# Fitting a helical minibinder to FliT

This site on the flagellar protein FliT from Cohnella poses a mixed chemical problem: its helices present aromatic and aliphatic side chains among glutamates, glutamines and lysines. A binder has to cover the nonpolar surface while accommodating those polar neighbours.

Target sequence: MITPVAEIQETLLLLIQSFDQIGALDLEDEEQVEQLEALQLLQEEWKARLDVLGLKDAASNPQIETLLQAAYQSGLEAGAKLEAFKGEISAQFAKLQEGQRMKNAYNQAYNSSEGYFIDDKK

Starting binder: DDDDDDEDEESAMSMIDFLYNGGWNRKMVLAMARMQRIIRLYLRKGNIKRAGKVVKKFKKLFDAADHEPAPDQAEIAEEIEELAEEELEEA

Backbone model:
Amino acid sequence: MITPVAEIQETLLLLIQSFDQIGALDLEDEEQVEQLEALQLLQEEWKARLDVLGLKDAASNPQIETLLQAAYQSGLEAGAKLEAFKGEISAQFAKLQEGQRMKNAYNQAYNSSEGYFIDDKK
Amino acid sequence: DDDDDDEDEESAMSMIDFLYNGGWNRKMVLAMARMQRIIRLYLRKGNIKRAGKVVKKFKKLFDAADHEPAPDQAEIAEEIEELAEEELEEA
Repeated sequence: MITPVAEIQETLLLLIQSFDQIGALDLEDEEQVEQLEALQLLQEEWKARLDVLGLKDAASNPQIETLLQAAYQSGLEAGAKLEAFKGEISAQFAKLQEGQRMKNAYNQAYNSSEGYFIDDKK
Repeated sequence: DDDDDDEDEESAMSMIDFLYNGGWNRKMVLAMARMQRIIRLYLRKGNIKRAGKVVKKFKKLFDAADHEPAPDQAEIAEEIEELAEEELEEA
């Protein structure tokens, strides 16, 4: 029987590794987006395991606290990558919407002035 | 005021809460990644009008989800994934 401390440590190490893997992903690559999904499903399993093992009760253990801090830091870095990705997509959406508005305004101005001008020549 | 003695436990509890409920939604990030690929596909095909319609639909849902608690975000992300699947079949 593995003690709860050792099993908690091993699971926290898996979380740290998975956060580091997420941080290395190229989210422009579809296979790596699928890898993100797989890693996050594993993380949900490991979080549930940590809860059952009593991570909250064990957090005062110095070795567990050290791993918890490492997992927290790796999680912050992975989260920052995901937030940057969201921001990049949102900026692309805004740019696309702005280009569409400019195209529509140009087409209306074109139809009003150039269309009349062309029709007048005929 | 008297948080000094509880700081390690409260800090550990905050870190655990972050690990369990952290600042991202798995389904939303995946939905956005798939949505980005669909929009890029339409742009590569020159279908700028469809790309604009898709961006408008997804941004409306994403903005709504961004203001909701995590369970409601997951439901909206599923809506976005359904829309993405429909657009992938069309593309």

The 91-residue minibinder laid its first helix along the site, with support from its second. All structures and effects were computed, and none was measured experimentally. Each candidate was made from, and compared with, the best design so far; mutated positions are always the binder's.

## F to L at position 18, L to M at 19, M to Y at 35

F18 lay against target Y72, G75 and L76, L19 against target F19 and A71, and M35 against target F93. The combination was predicted to impair binding severely. No reliable pose emerged to show which mutation mattered.

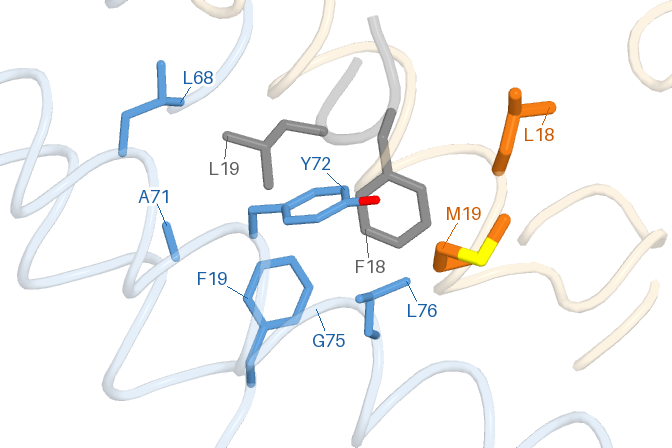
L to M at 19 and F to L at 18, overlaid on the earlier pose near target F19 and Y72, with old side chains gray, new ones orange and target residues blue. Each close-up shows one of several predicted models, with close polar atoms joined by dashes; a bond that most other predictions lack is treated as absent in the text.

## V to F at position 29

V29 touched target L82. Phenylalanine left predicted binding essentially unchanged. It met the same leucine, so the extra bulk apparently bought nothing.

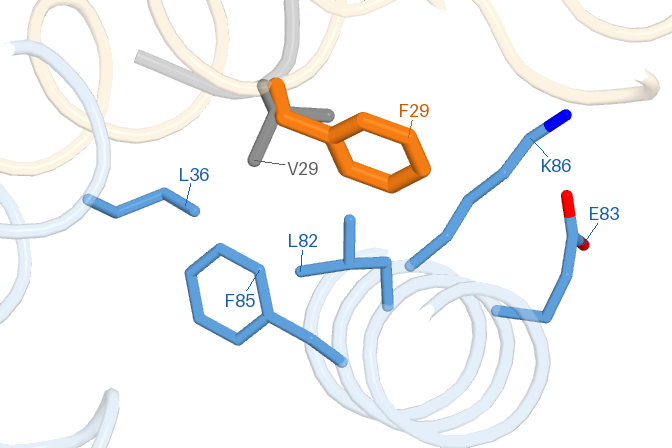
V to F at 29, near target L82 and F85.

## Q to Y at position 36

Q36 rested on target F85 and I89 and hydrogen-bonded to Q92. Predicted binding held level. Tyrosine added contact with target E28 but lost the hydrogen bond, and binder M35 and K59 left target F93, suggesting an even trade.

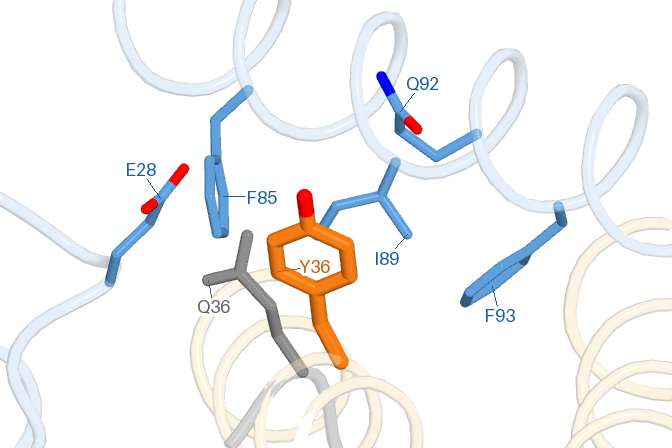
Q to Y at 36, among target E28, I89 and Q92.

## Q to K at position 36, K to Y at 56, K to V at 59

Q36 bonded to target Q92, binder K56 grazed target Q97, and K59 lay on target F93 and Q97. This candidate was a poorer predicted binder. Its placement was uncertain, leaving the cause open.

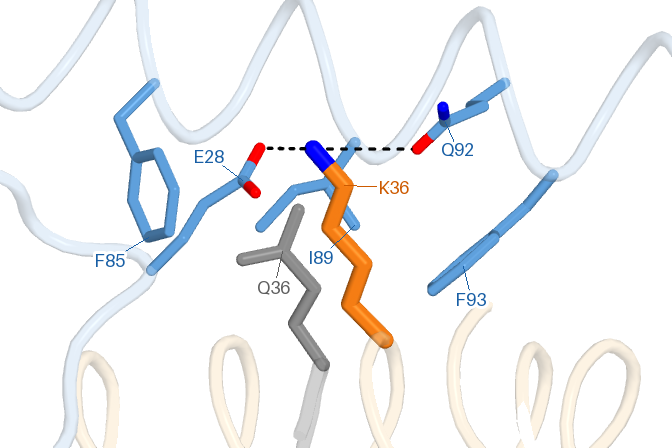
Q to K at 36, near target I89 and Q92.

## A to D at position 33, I to K at 39, V to R at 55

A33 nestled against target V33 and F85, I39 against target F93, and V55 against target F93 and L96. Together the mutations were predicted to impair binding. No dependable pose resulted, but burying three charges against nonpolar surface was plausibly costly.

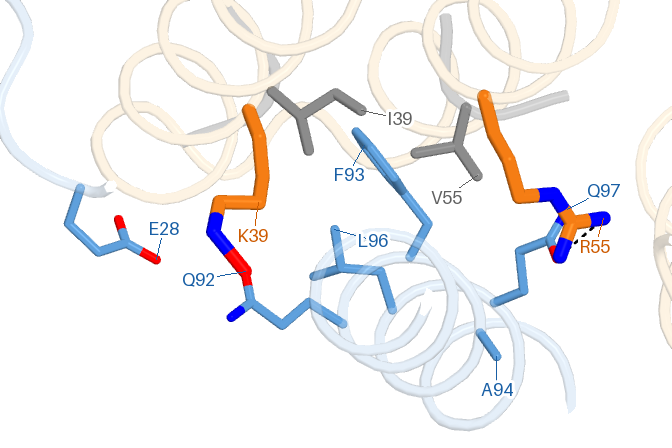
V to R at 55 and I to K at 39, near target F93 and L96.

## M to A at position 13, F to R at 18, Q to M at 36

M13 touched target K56, F18 covered the target's Y72 patch, and Q36 bonded to target Q92. The prediction hardly moved. A13 lost steady contact, R18 hydrogen-bonded to target Y72, and M36 lay along target E88, I89 and Q92, so gains may have offset losses.

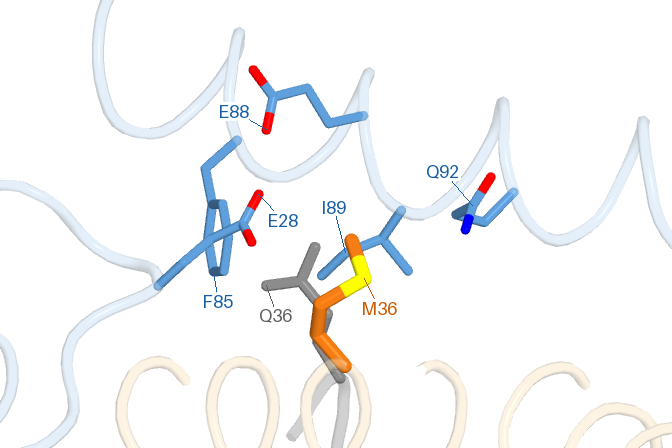
Q to M at 36, beside target E88, I89 and Q92.

## M to R at position 15, F to L at 18, V to E at 29

M15 and F18 flanked target Y72, while V29 met target L82. The result was a far poorer predicted binder with no settled pose. A carboxylate facing leucine is one suspect, though L18 also appeared in the first candidate.

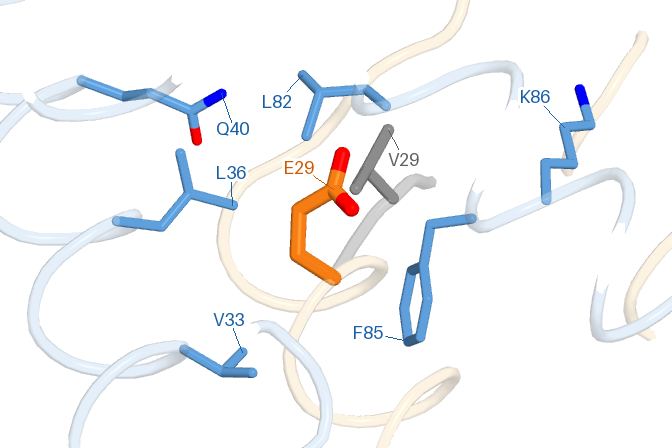
V to E at 29, near target L36, L82 and F85.

## V to I at position 29, R to N at 34, R to Y at 40

V29 contacted target L82, and R34 and R40 formed salt bridges with target E37 and E28. Predicted binding was impaired, and the pose became uncertain. Removing two positive charges from an acidic region may have contributed.

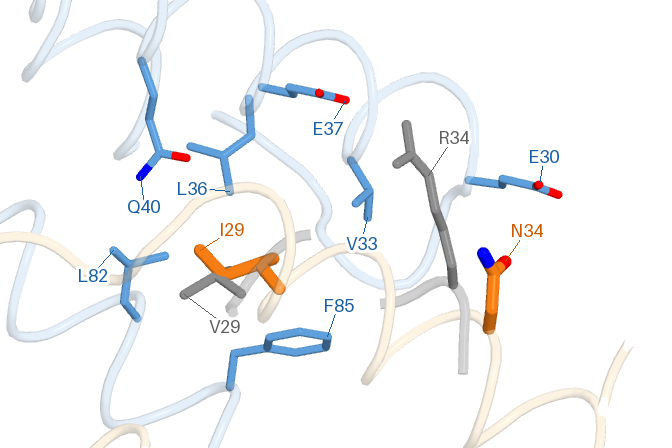
V to I at 29 and R to N at 34, near target E37 and L82.

## D to W at position 8, W to R at 24, A to P at 33

D8 had no steady partner, W24 touched target F19 and L82, and A33 faced target V33 and F85. These mutations were predicted to impair binding greatly. No trustworthy complex formed; proline may have disrupted the helix, or arginine may have suited the nonpolar patch poorly.

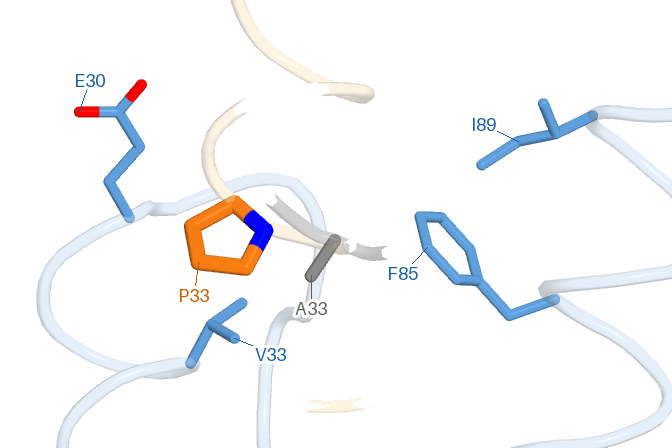
A to P at 33, near target V33 and F85.

## D to A at position 8, M to D at 32, R to Y at 40

D8 lacked lasting contact, M32 lay across target K86 and I89, and R40 paired with target E28. This was a much poorer predicted binder, without a credible pose. Both the new charge at 32 and the lost salt bridge were possible causes.

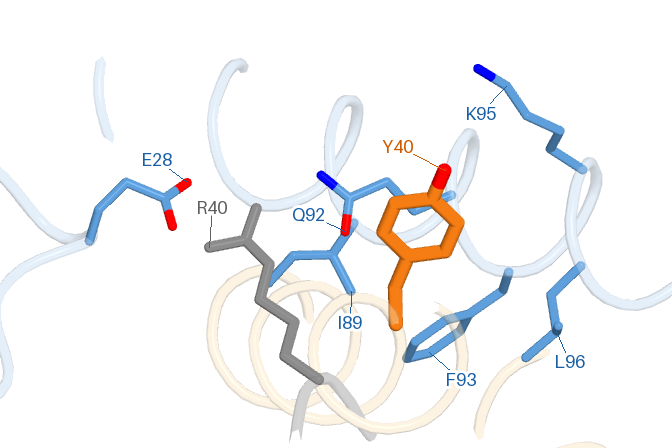
R to Y at 40, overlaid on the earlier pose near target E28 and Q92.

## Y to F at position 20

Y20 contacted target K47, L50 and D51, hydrogen-bonding to the D51 backbone. Removing its hydroxyl made little predicted difference. F20 stayed against target K47 and made a backbone hydrogen bond to it, suggesting the original bond was dispensable.

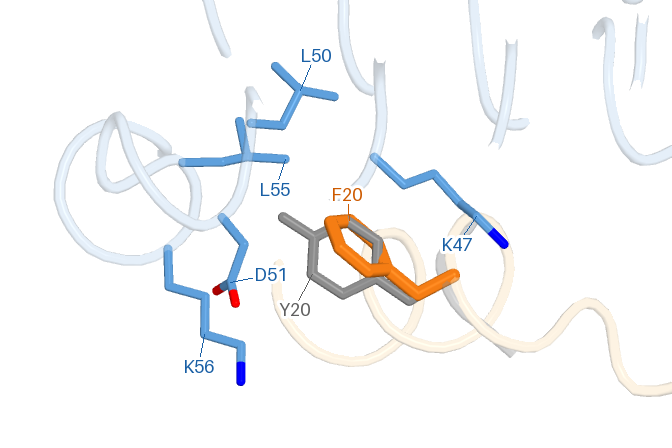
Y to F at 20, beside target K47 and D51.

## M to K at position 15, A to S at 33, R to L at 37

M15 touched target L68, Q69 and Y72, A33 met target V33 and F85, and R37 leaned on target E30. Predicted binding stayed about the same. K15 kept those contacts and hydrogen-bonded to target Q69, perhaps compensating for reduced packing at 33 and 37 and the loss of binder R34's salt bridge.

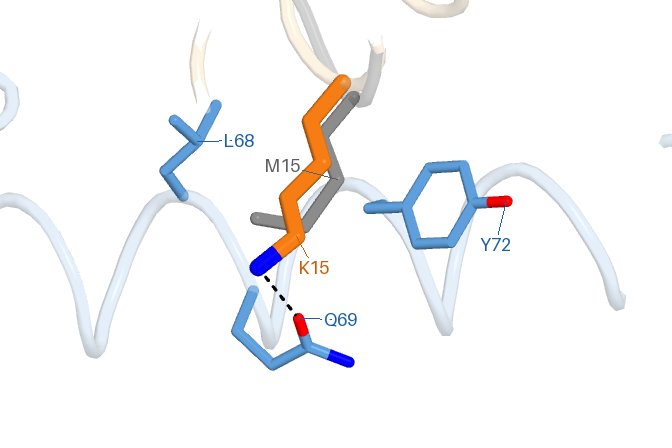
M to K at 15, beside target L68, Q69 and Y72.

## L to I at position 30, R to A at 40, F to L at 62

L30 sat on target L36 and E37, R40 paired with target E28, and F62 touched target K86. The candidate was a comparable predicted binder. I30 added target Q40, L62 moved to target F93, and A40 lost contact, so that salt bridge seemed inessential here.

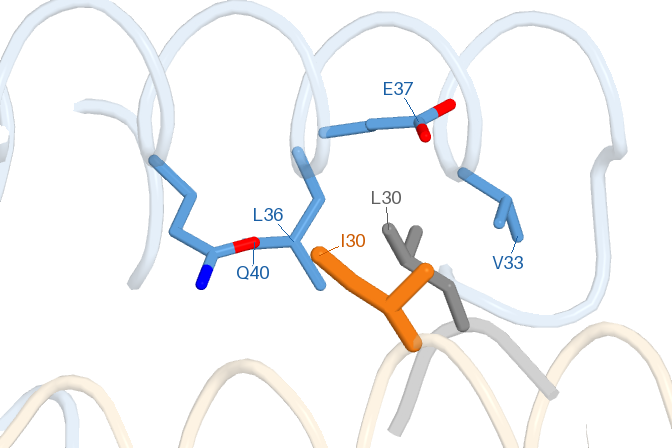
L to I at 30, near target L36, E37 and Q40.

## M to D at position 32

M32, spanning target K86 and I89, was now mutated alone in the starting design. Aspartate was predicted to impair binding severely, and no reliable pose remained. Despite the nearby lysine, a short charged side chain probably could not replace methionine's packing. This alone could explain the earlier triple containing D32.

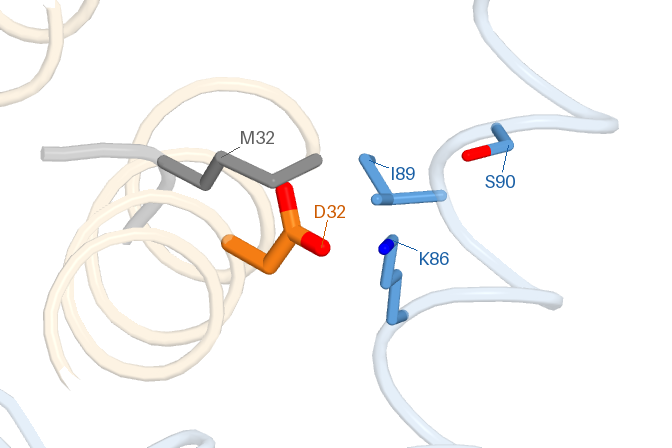
M to D at 32, near target K86, I89 and S90.

## R to Q at position 26

R26 rested against target Q40. Glutamine was predicted to improve binding, and this became the best design so far. Q26 kept that contact, reached target L82 and hydrogen-bonded to target Q43, while binder V29 gained target F85. A shorter, neutral amide likely suited this partly nonpolar spot, outweighing contacts lost by binder K59 and F62.

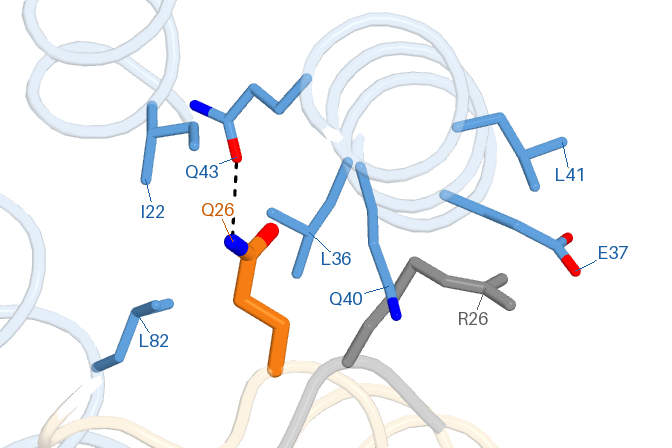
R to Q at 26, among target Q40, Q43 and L82.

## L to I at position 19, G to S at 22, N to L at 25

L19 touched target F19 and A71, whereas G22 and N25 had no steady partners. The candidate was a better predicted binder, and its mutations were carried forward with Q26. I19 met target A71 and Y72, S22 touched target F19 and hydrogen-bonded to K47, and L25 covered target G79, L82 and E83. Recruiting two idle positions probably helped, though no mutation was tested alone.

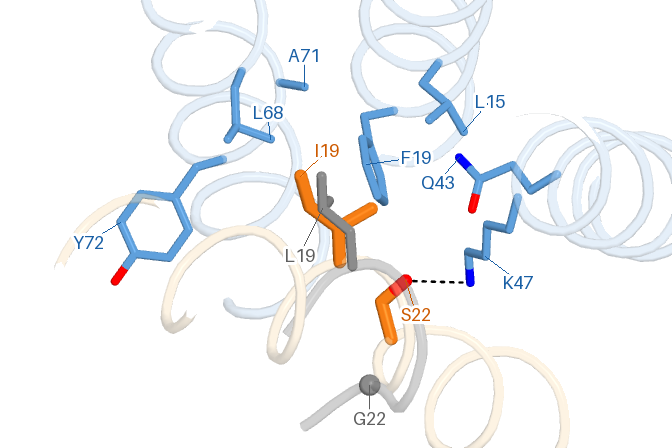
L to I at 19 and G to S at 22, near target F19, K47 and Y72.

## M to D at position 15, F to I at 18, M to E at 32

M15 and F18 bracketed target Y72, and M32 contacted target K86, I89 and S90. Predicted binding fell sharply, with no convincing pose. Glutamate at 32 may have repeated aspartate's problem, but the other mutations could have contributed.

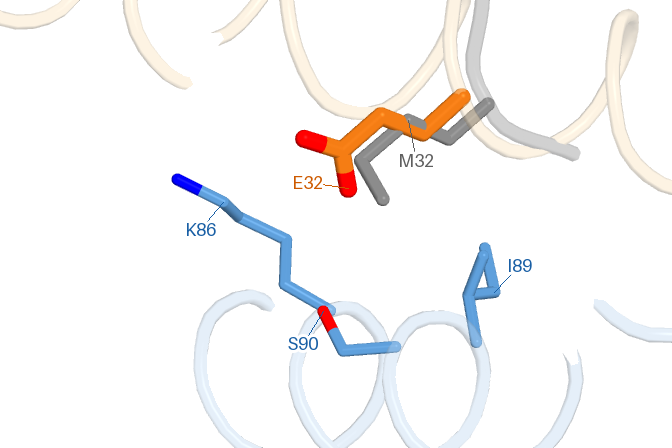
M to E at 32, near target K86, I89 and S90.

## L to I at position 30, G to M at 52, V to L at 55

L30 touched target V33, L36 and E37, G52 had no steady contact, and V55 met target F93, L96 and Q97. The trio was predicted to improve binding and was kept. M52 reached target Q100, binder L55 retained valine's partners, and I30 lost target V33. Larger side chains on the second helix may have filled the interface better, although their effects were not separated.

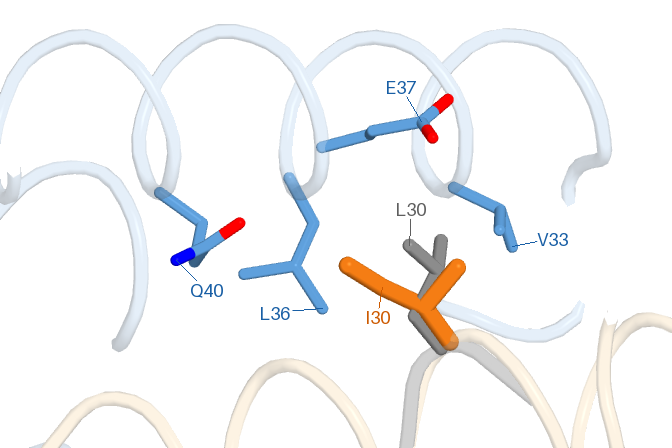
L to I at 30, near target V33, L36 and E37.

## The resulting design

The overall best carried I19, S22, L25, Q26, I30, M52 and L55. It was a far better predicted binder than the start, with a confidently modelled interface.

Final sequence: DDDDDDEDEESAMSMIDFIYNSGWLQKMVIAMARMQRIIRLYLRKGNIKRAMKVLKKFKKLFDAADHEPAPDQAEIAEEIEELAEEELEEA

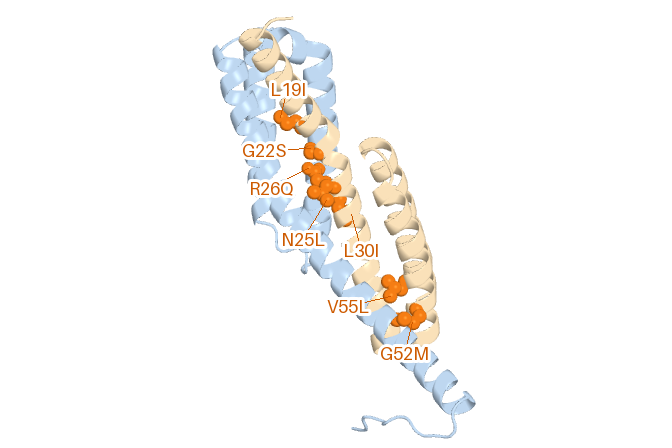
The final complex, with target pale blue, binder pale orange and side chains that differ from the start as orange spheres.

## What FliT asks of a binder

The predictions favored a long, largely nonpolar face: binder positions 15, 18 and 19 around target Y72, 25 and 29 on target L82, methionine at 32 across target K86 and I89, and 35, 39 and 55 around target F93. They also favored neutral hydrogen-bonding groups, most clearly glutamine at 26 facing target Q43. Serine at 22, leucine at 25 and larger hydrophobic residues at 52 and 55 were favored only within combinations.

Binder positions 20 and 29 tolerated phenylalanine, and 36 tolerated tyrosine, without predicted gain. Binder arginines 34, 37 and 40 complemented the target's glutamates, though individual salt bridges appeared expendable. The predictions argued most directly against an acidic residue at 32 and, less certainly, against proline at 33 or charges at 24, 29, 33, 39 and 55.